The target is an HPt domain-containing protein from bacteria.

Target sequence: MRSENSPRGDASSASGAGEQEQGQSAAARVWAQYRGMIFERLAAVETAATTMREASLTQEVRQEGVLEAHRLAGSLGMLGLQEGTRLAREIEHLLKEEPPASPDAPHRVAELAAALRVELEKGPA

Starting binder sequence: NKKKKKKKLFKELIKDFKMFKSLLFALLKELKKAKNGKSKKRIIKKIKNLIDNFYDYVRSELKL

A model of the two together, with the target as the first chain:
């Protein structure tokens, strides 16, 4: 390691959660094991959100989105990811409502799905 | 159709149960290592929340 006036580099090397010598939580370790399943469930939810926004939501895609949002909320709840759980439950609720409770529901579902992706890409802290 | 839907439901429940088991085992290991009552209480609360979340999820999936 070279001696410098400041430890500041040109490019920030911050990427993801801390990878220090400190132990990871049980949730973080299990998250790494199951993130593939989690993101598959998210993708199904995003499909429902996109098709709802485009006014092309079929009953089959809606029902799959409801089921996968429910499963996602269950998985995230077990992992202790409270904000992700809240977002998934809200999406499930909005997709279940027929007719939609508000003309804004398609926009709201799309916003929630985008927020959920951002949340899940952070992972557990 | 119904048989296929039931197979998918069961497959998804098995995946969720495997994740539940992994979380529970990890929390039990933490509990075994805990040295004081405050740490044990916190971990026991996490175990209770995990079990409650899984129970609620299974009940909803089976529509019970």
């Amino acid at each position: 390691m070279r001696s410098e006036n400041s430890p500041r580099g040109d490019a920030s090397s911050a990427s993801g959660a801390g990878e220090q010598e400190q132990g990871q939580s049980a949730a973080a370790r299990v998250w790494a094991q199951y993130r593939g399943m989690i993101f598959e469930r998210l993708a199904a939810v995003e499909t429902a959100a996109t098709t709802m926004r485009e006014a092309s939501l079929t009953q089959e895609v809606r029902q799959e989105g409801v089921l996968e949002a429910h499963r996602l909320a269950g998985s995230l709840g077990m992992l202790g990811l409270q904000e992700g759980t809240r977002l998934a439950r809200e999406i499930e609720h909005l997709l279940k409502e027929e007719p939609p409770a508000s003309p804004d529901a398609p926009h709201r579902v799309a916003e929630l799905a985008a927020a959920l992706r951002v949340e899940l890409e952070k992972g557990p802290a | 159709n119904k048989k296929k839907k039931k197979k998918k439901l069961f497959k998804e429940l098995i995946k969720d149960f495997k994740m539940f088991k992994s979380l529970l085992f990890a929390l039990l290991k933490e509990l075994k290592k805990a040295k004081n009552g405050k740490s044990k209480k916190r971990i026991i609360k996490k175990i209770k929340n995990l079990i409650d979340n899984f129970y609620d999820y299974v009940r909803s999936e089976l529509k019970l």

All structures and effects on binding described here are computed estimates, untested by experiment.

Looking at K18R, in the binder's first helix, the predicted binding verdict is roughly neutral. Lysine and arginine make the same backbone hydrogen bond with the target's Y34, and keeping a long, positive side chain plausibly disturbs little. The starting design remains the parent sequence.

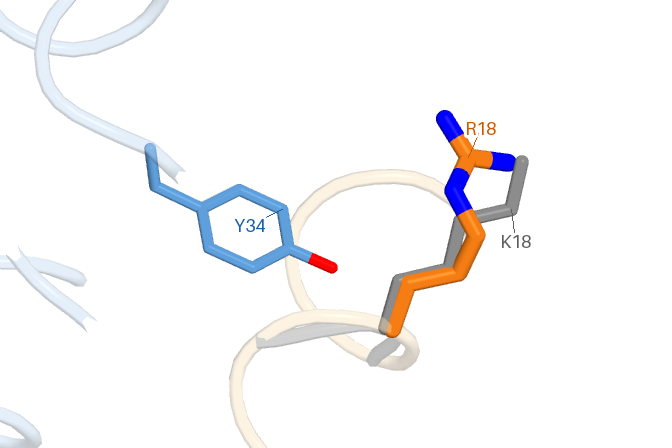
K18R is shown by the target's Y34, with the old binder laid onto the new pose, the old side chain gray, the new one orange and the target's residues blue. Dashes in these pictures mark polar contacts in a single prediction; the text follows the consensus of the predictions, so the two can differ.

Note: K15R, D16M, L23F and E61W together are expected to strengthen the complex. R15 still touches the target's M37, though it lies near the like charge of R41. M16 trades a salt bridge to the target's R41 and a hydrogen bond to S75 for packing against S75 and M78. F23 keeps leucine's contacts with the target's V30, M78 and L79 and also reaches A26 and A27. On the second helix, W61 gives up a salt bridge to the target's R71 and lies against L67, H70 and R71, while the binder's E12 picks up a bridge to R71. Broader nonpolar contact may explain the gain, but no single change can be credited. All four enter the parent sequence.

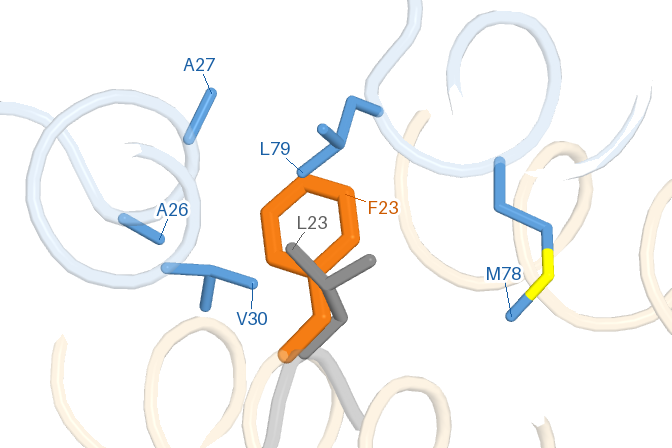
L23F is shown with the target's A26, A27, V30, M78 and L79.

It seems that the M16E mutant binds far less strongly than the parent sequence in the model. Glutamate forms a salt bridge with the target's R41 and a hydrogen bond to S75, as the starting aspartate did. However, the pose shifts: the binder's N53 loses its packing against the target's G77 and M78, and its Y57 leaves G74. Accommodating glutamate may cost more on the second helix than it earns locally. M16 stays.

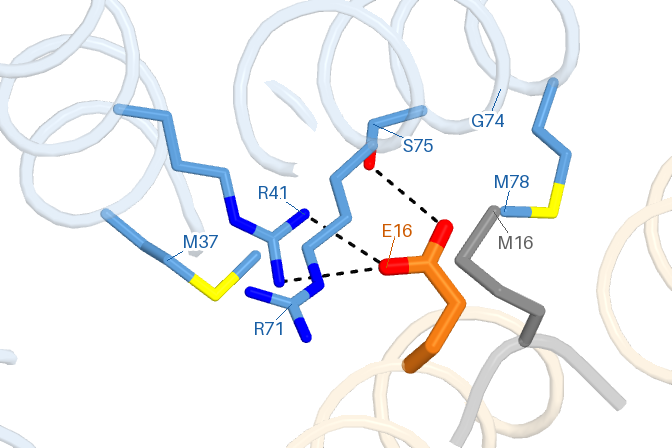
M16E is shown among the target's M37, R41, R71, G74, S75 and M78.

N53D likely makes the binder much looser than the parent sequence, by prediction. Asparagine rests against the target's G77 and M78, whereas aspartate touches only M78. The binder's L27 and E30 also lose hold of the target's A26. A charge may be poorly tolerated so close to the target's backbone and a methionine, so N53 is kept.

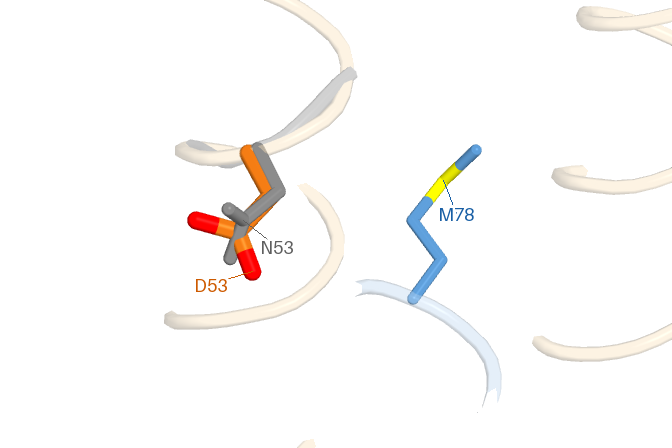
N53D is shown beside the target's M78, with the old binder laid onto the new pose.

Looking at E12Q, R15Q, L27E and E30V together, the computed verdict is strongly unfavorable. The mutant has no reliable placement, so only the old contacts can guide us. Q12 lacks the charge for salt bridges to the target's R41 and R71, and E27 puts a charge where leucine touched the target's A26. The binder's contacts from R15 to M37 and from E30 to the A26 backbone are also at stake. The blame cannot be divided, and none of the changes is kept.

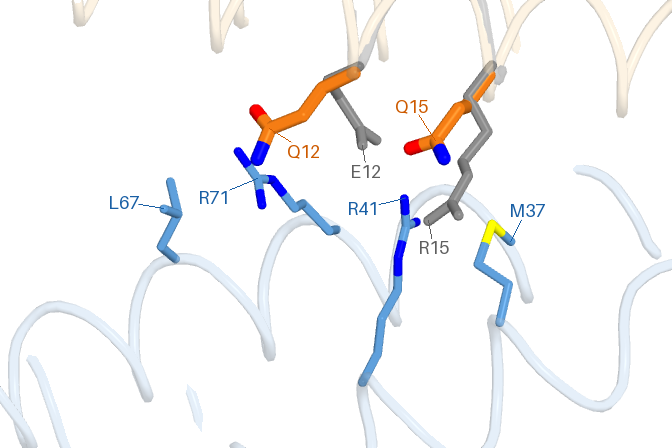
E12Q and R15Q are shown near the target's M37, R41, L67 and R71, with the mutant laid onto the earlier pose.

Note: E12A is expected to weaken the complex severely. Glutamate bridges the target's R41 and R71, and with alanine the model finds no convincing arrangement. Because this change stands alone, it suggests that an acid between these arginines anchors the binder. E12 stays.

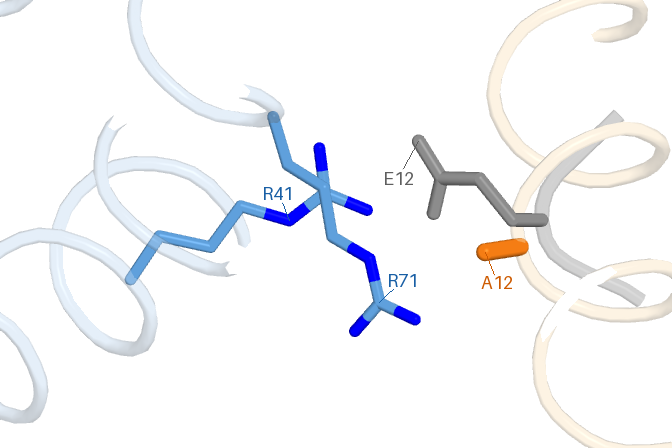
E12A is shown with the target's R41 and R71.

It seems that the mutant carrying M19Q, F23Y, A26L and E30M binds far more weakly than the parent sequence, as modeled. Its position on the target is uncertain. The binder's M19 and F23 both touch the target's M78 and L79, and the replacements bring polar groups to that greasy surface. L26 adds bulk opposite the target's own A26, and M30 removes the glutamate that bonds to that residue's backbone. Any of these could contribute, and all are dropped.

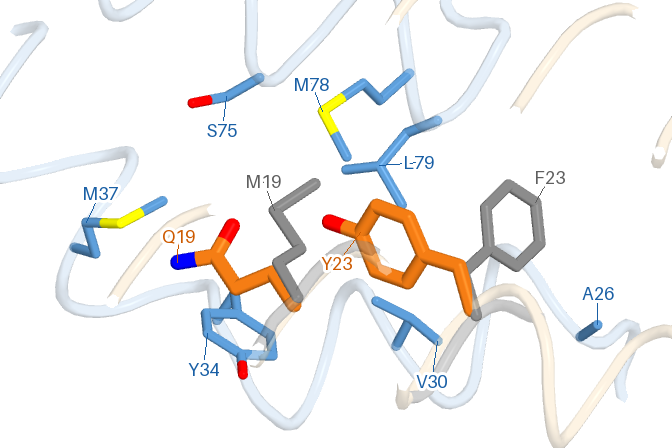
F23Y and M19Q are shown with the target's A26, V30, Y34, M37, S75, M78 and L79, with the mutant laid onto the earlier pose.

The combination of M19S, S22Y, Y57H and W61E likely gives a much looser binder, according to the prediction. No dependable pose emerges. Serine is too short to match M19's packing, while Y22 puts a large ring where serine only grazed the target's V30, Q33 and Y34. H57 and E61 replace the large aromatics that cover the target's H70 and R71. Lost packing and crowding are both plausible, and the parent sequence stands.

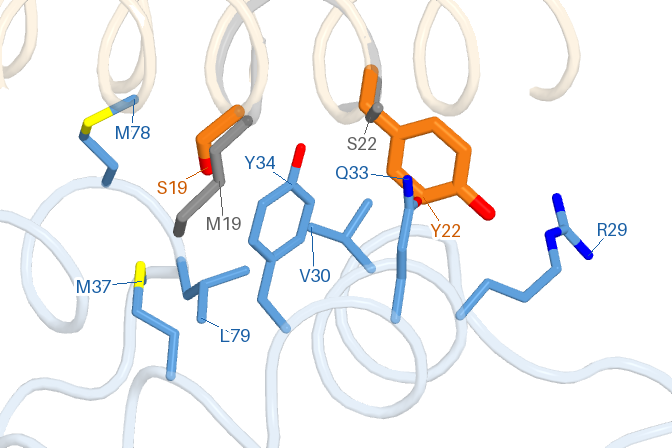
M19S and S22Y are shown by the target's R29, V30, Q33, Y34, M37, M78 and L79, with the mutant laid onto the earlier pose.

Looking at R15K, M19I, L27F and Y57D together, the predicted verdict is very unfavorable. The model cannot settle on a binding mode. K15 restores the starting residue, I19 branches close to the backbone, and F27 enlarges the side chain facing the target's A26. D57 removes the ring lying along the target's H70, R71 and G74, a plausible but unisolated cause. The set is discarded.

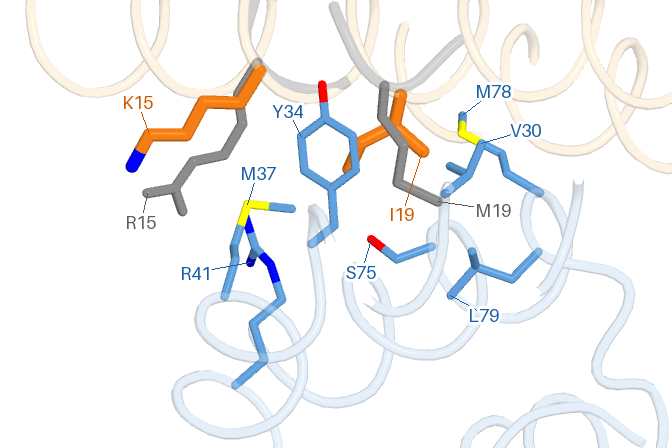
M19I and R15K are shown with the target's V30, Y34, M37, R41, S75, M78 and L79.

Note: N53L is expected to weaken the complex greatly. The asparagine against the target's G77 and M78 becomes a nonpolar residue of similar size, and the binder can no longer be placed with confidence. Since aspartate also fares badly, the site probably needs the neutral amide, which can donate a hydrogen bond to the G77 backbone, as it does in the starting design. N53 remains.

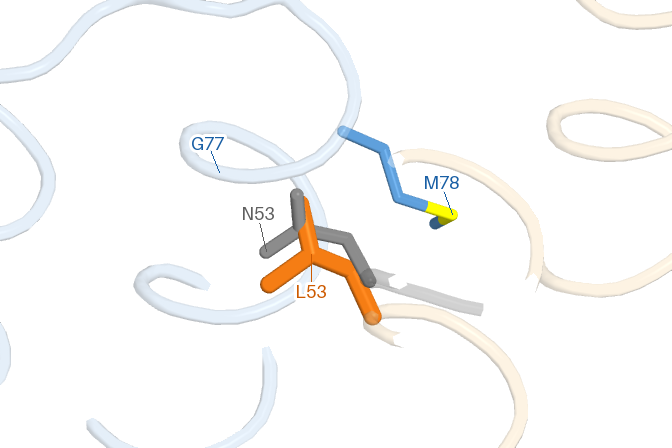
N53L is shown beside the target's G77 and M78.

It seems that the mutant with E12K, R15I, K18R and M19L binds much less strongly than the parent sequence in the calculation. There is no trustworthy pose to inspect. K12 puts a positive charge where glutamate paired with the target's R41 and R71, which could suffice given the E12A result. The effects of I15 near the target's M37, and of R18 and L19 near Y34, cannot be separated from it. This mutant is set aside.

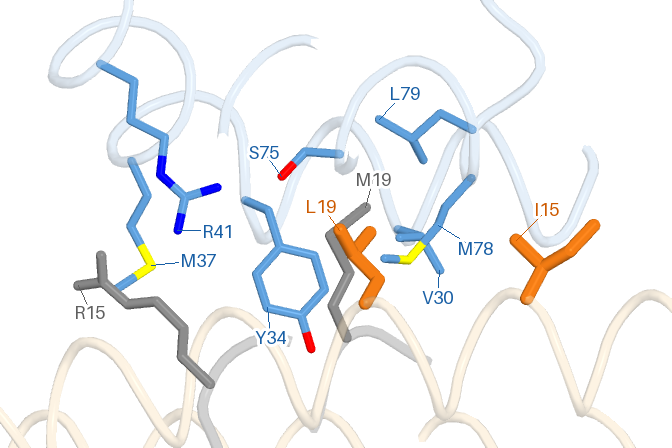
M19L and R15I are shown with the target's V30, Y34, M37, R41, S75, M78 and L79.

S60N likely makes the binder far looser, on the model's estimate. Serine hydrogen-bonds to the target's H70, whereas asparagine merely touches it. The binder's Y57 also loses the target's G74, and W61 loses L67 and H70. The larger side chain may push this end of the second helix away, so S60 is retained.

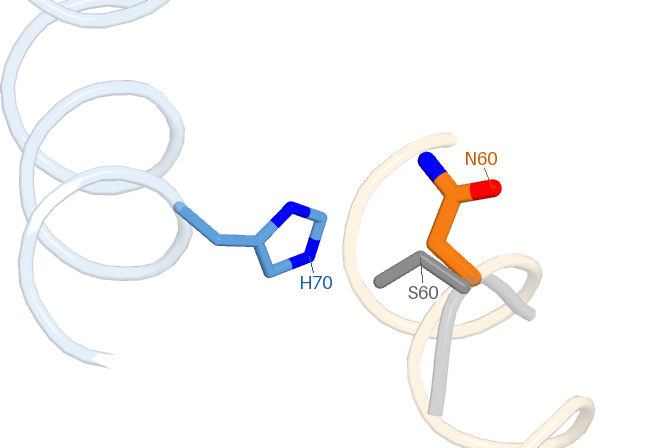
S60N is shown next to the target's H70.

Looking at the binder's A26S, the computed verdict is markedly unfavorable. Serine touches the target's A26 just as alanine does, and the binder's M19 even gains contact with the target's V30. The contacts do not explain this result. Alanine stays.

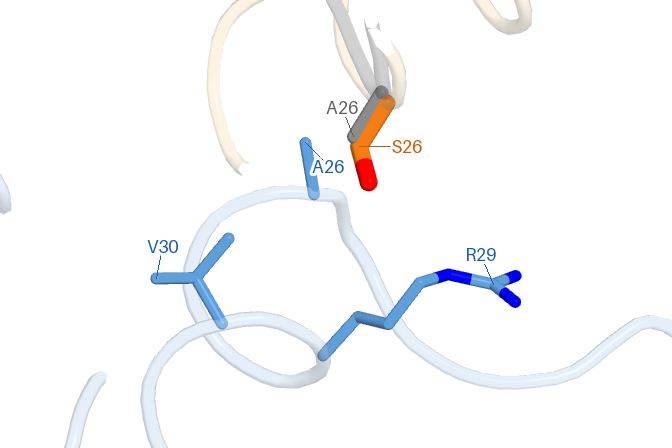
The binder's A26S is shown with the target's A26, R29 and V30.

Note: N49A is expected to weaken the complex. Asparagine only brushes the target's G77, M78 and G80, and alanine makes no lasting contact. The binder's F20 also loses its contact with the target's M78, so N49 may help seat its neighbors. It is kept.

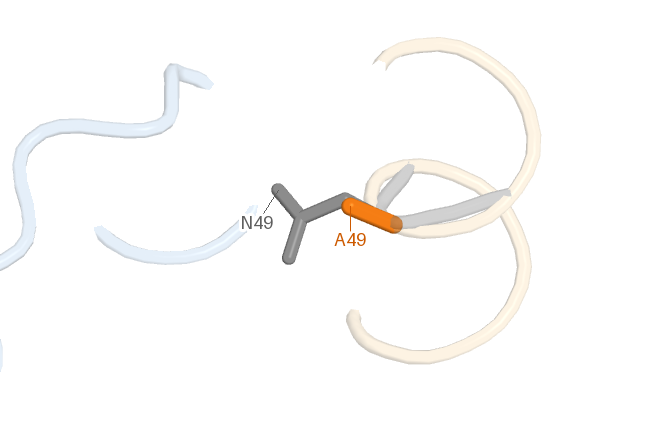
N49A is shown with the old binder laid onto the new pose and no target residue close enough to draw.

It seems that the M19L mutant binds more strongly than the parent sequence in the model. Leucine keeps the contacts with the target's Y34, M78 and L79, including the backbone hydrogen bond with Y34, and exchanges S75 for V30. Its compact, nonpolar shape probably suits this patch, even though the binder's W61 loses the target's R71. This also suggests that the other changes were responsible when M19L appeared alongside E12K. L19 joins the parent sequence.

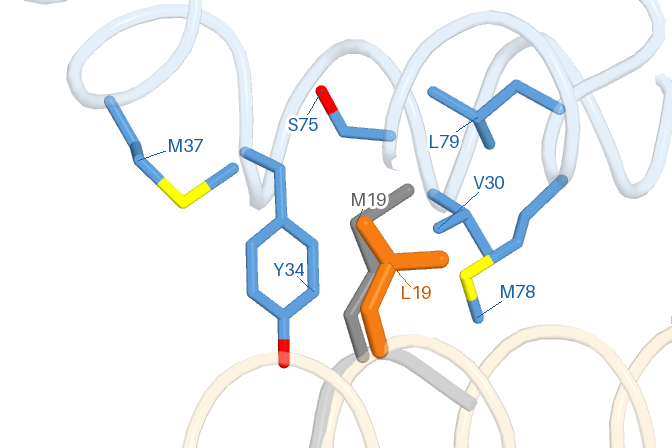
M19L is shown among the target's V30, Y34, M37, S75, M78 and L79.

M16D likely leaves the binder neither tighter nor looser than the parent sequence, by prediction. Aspartate exchanges packing against the target's M37 and S75 for a salt bridge to R41. The binder's K8 and R15 gain bridges to the target's E68 and E40, but K8 nears the like charge of R71, E12 loses its bridge to R71, and L19 loses its hydrogen bond with Y34. These effects appear to cancel, so the earlier M16E result probably reflects geometry more than charge. M16 stays.

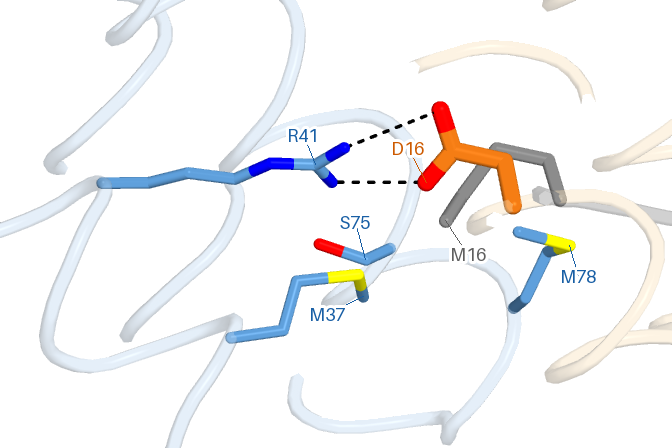
M16D is shown with the target's M37, R41, S75 and M78.

The best design carries K15R, D16M, M19L, L23F and E61W, and is predicted to bind better than the start, with a confidently modeled interface.

Final binder sequence: NKKKKKKKLFKELIRMFKLFKSFLFALLKELKKAKNGKSKKRIIKKIKNLIDNFYDYVRSWLKL

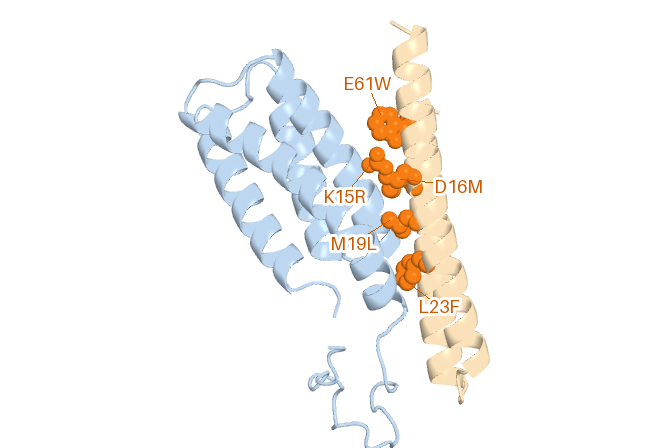
The whole final complex is shown with the target pale blue, the binder pale orange and side chains that differ from the start as orange spheres.

The predictions favor a binder that covers the target's V30, Y34, M78 and L79 patch with nonpolar side chains: leucine at binder position 19 and phenylalanine at 23, with F20, L50 and F54 gathered around the target's M78. They favor glutamate at binder position 12 to pair with the target's R41 and R71, asparagines at 49 and 53 by the G77 backbone, and a small serine at 60 to bond with H70. The binder's aromatic Y57 and W61 flank that histidine, though neither is changed alone. Binder position 16 accepts methionine or aspartate. The changes to avoid, on these predictions, are removing the acid at 12, glutamate at 16, serine at 26, alanine at 49, aspartate or leucine at 53, and asparagine at 60.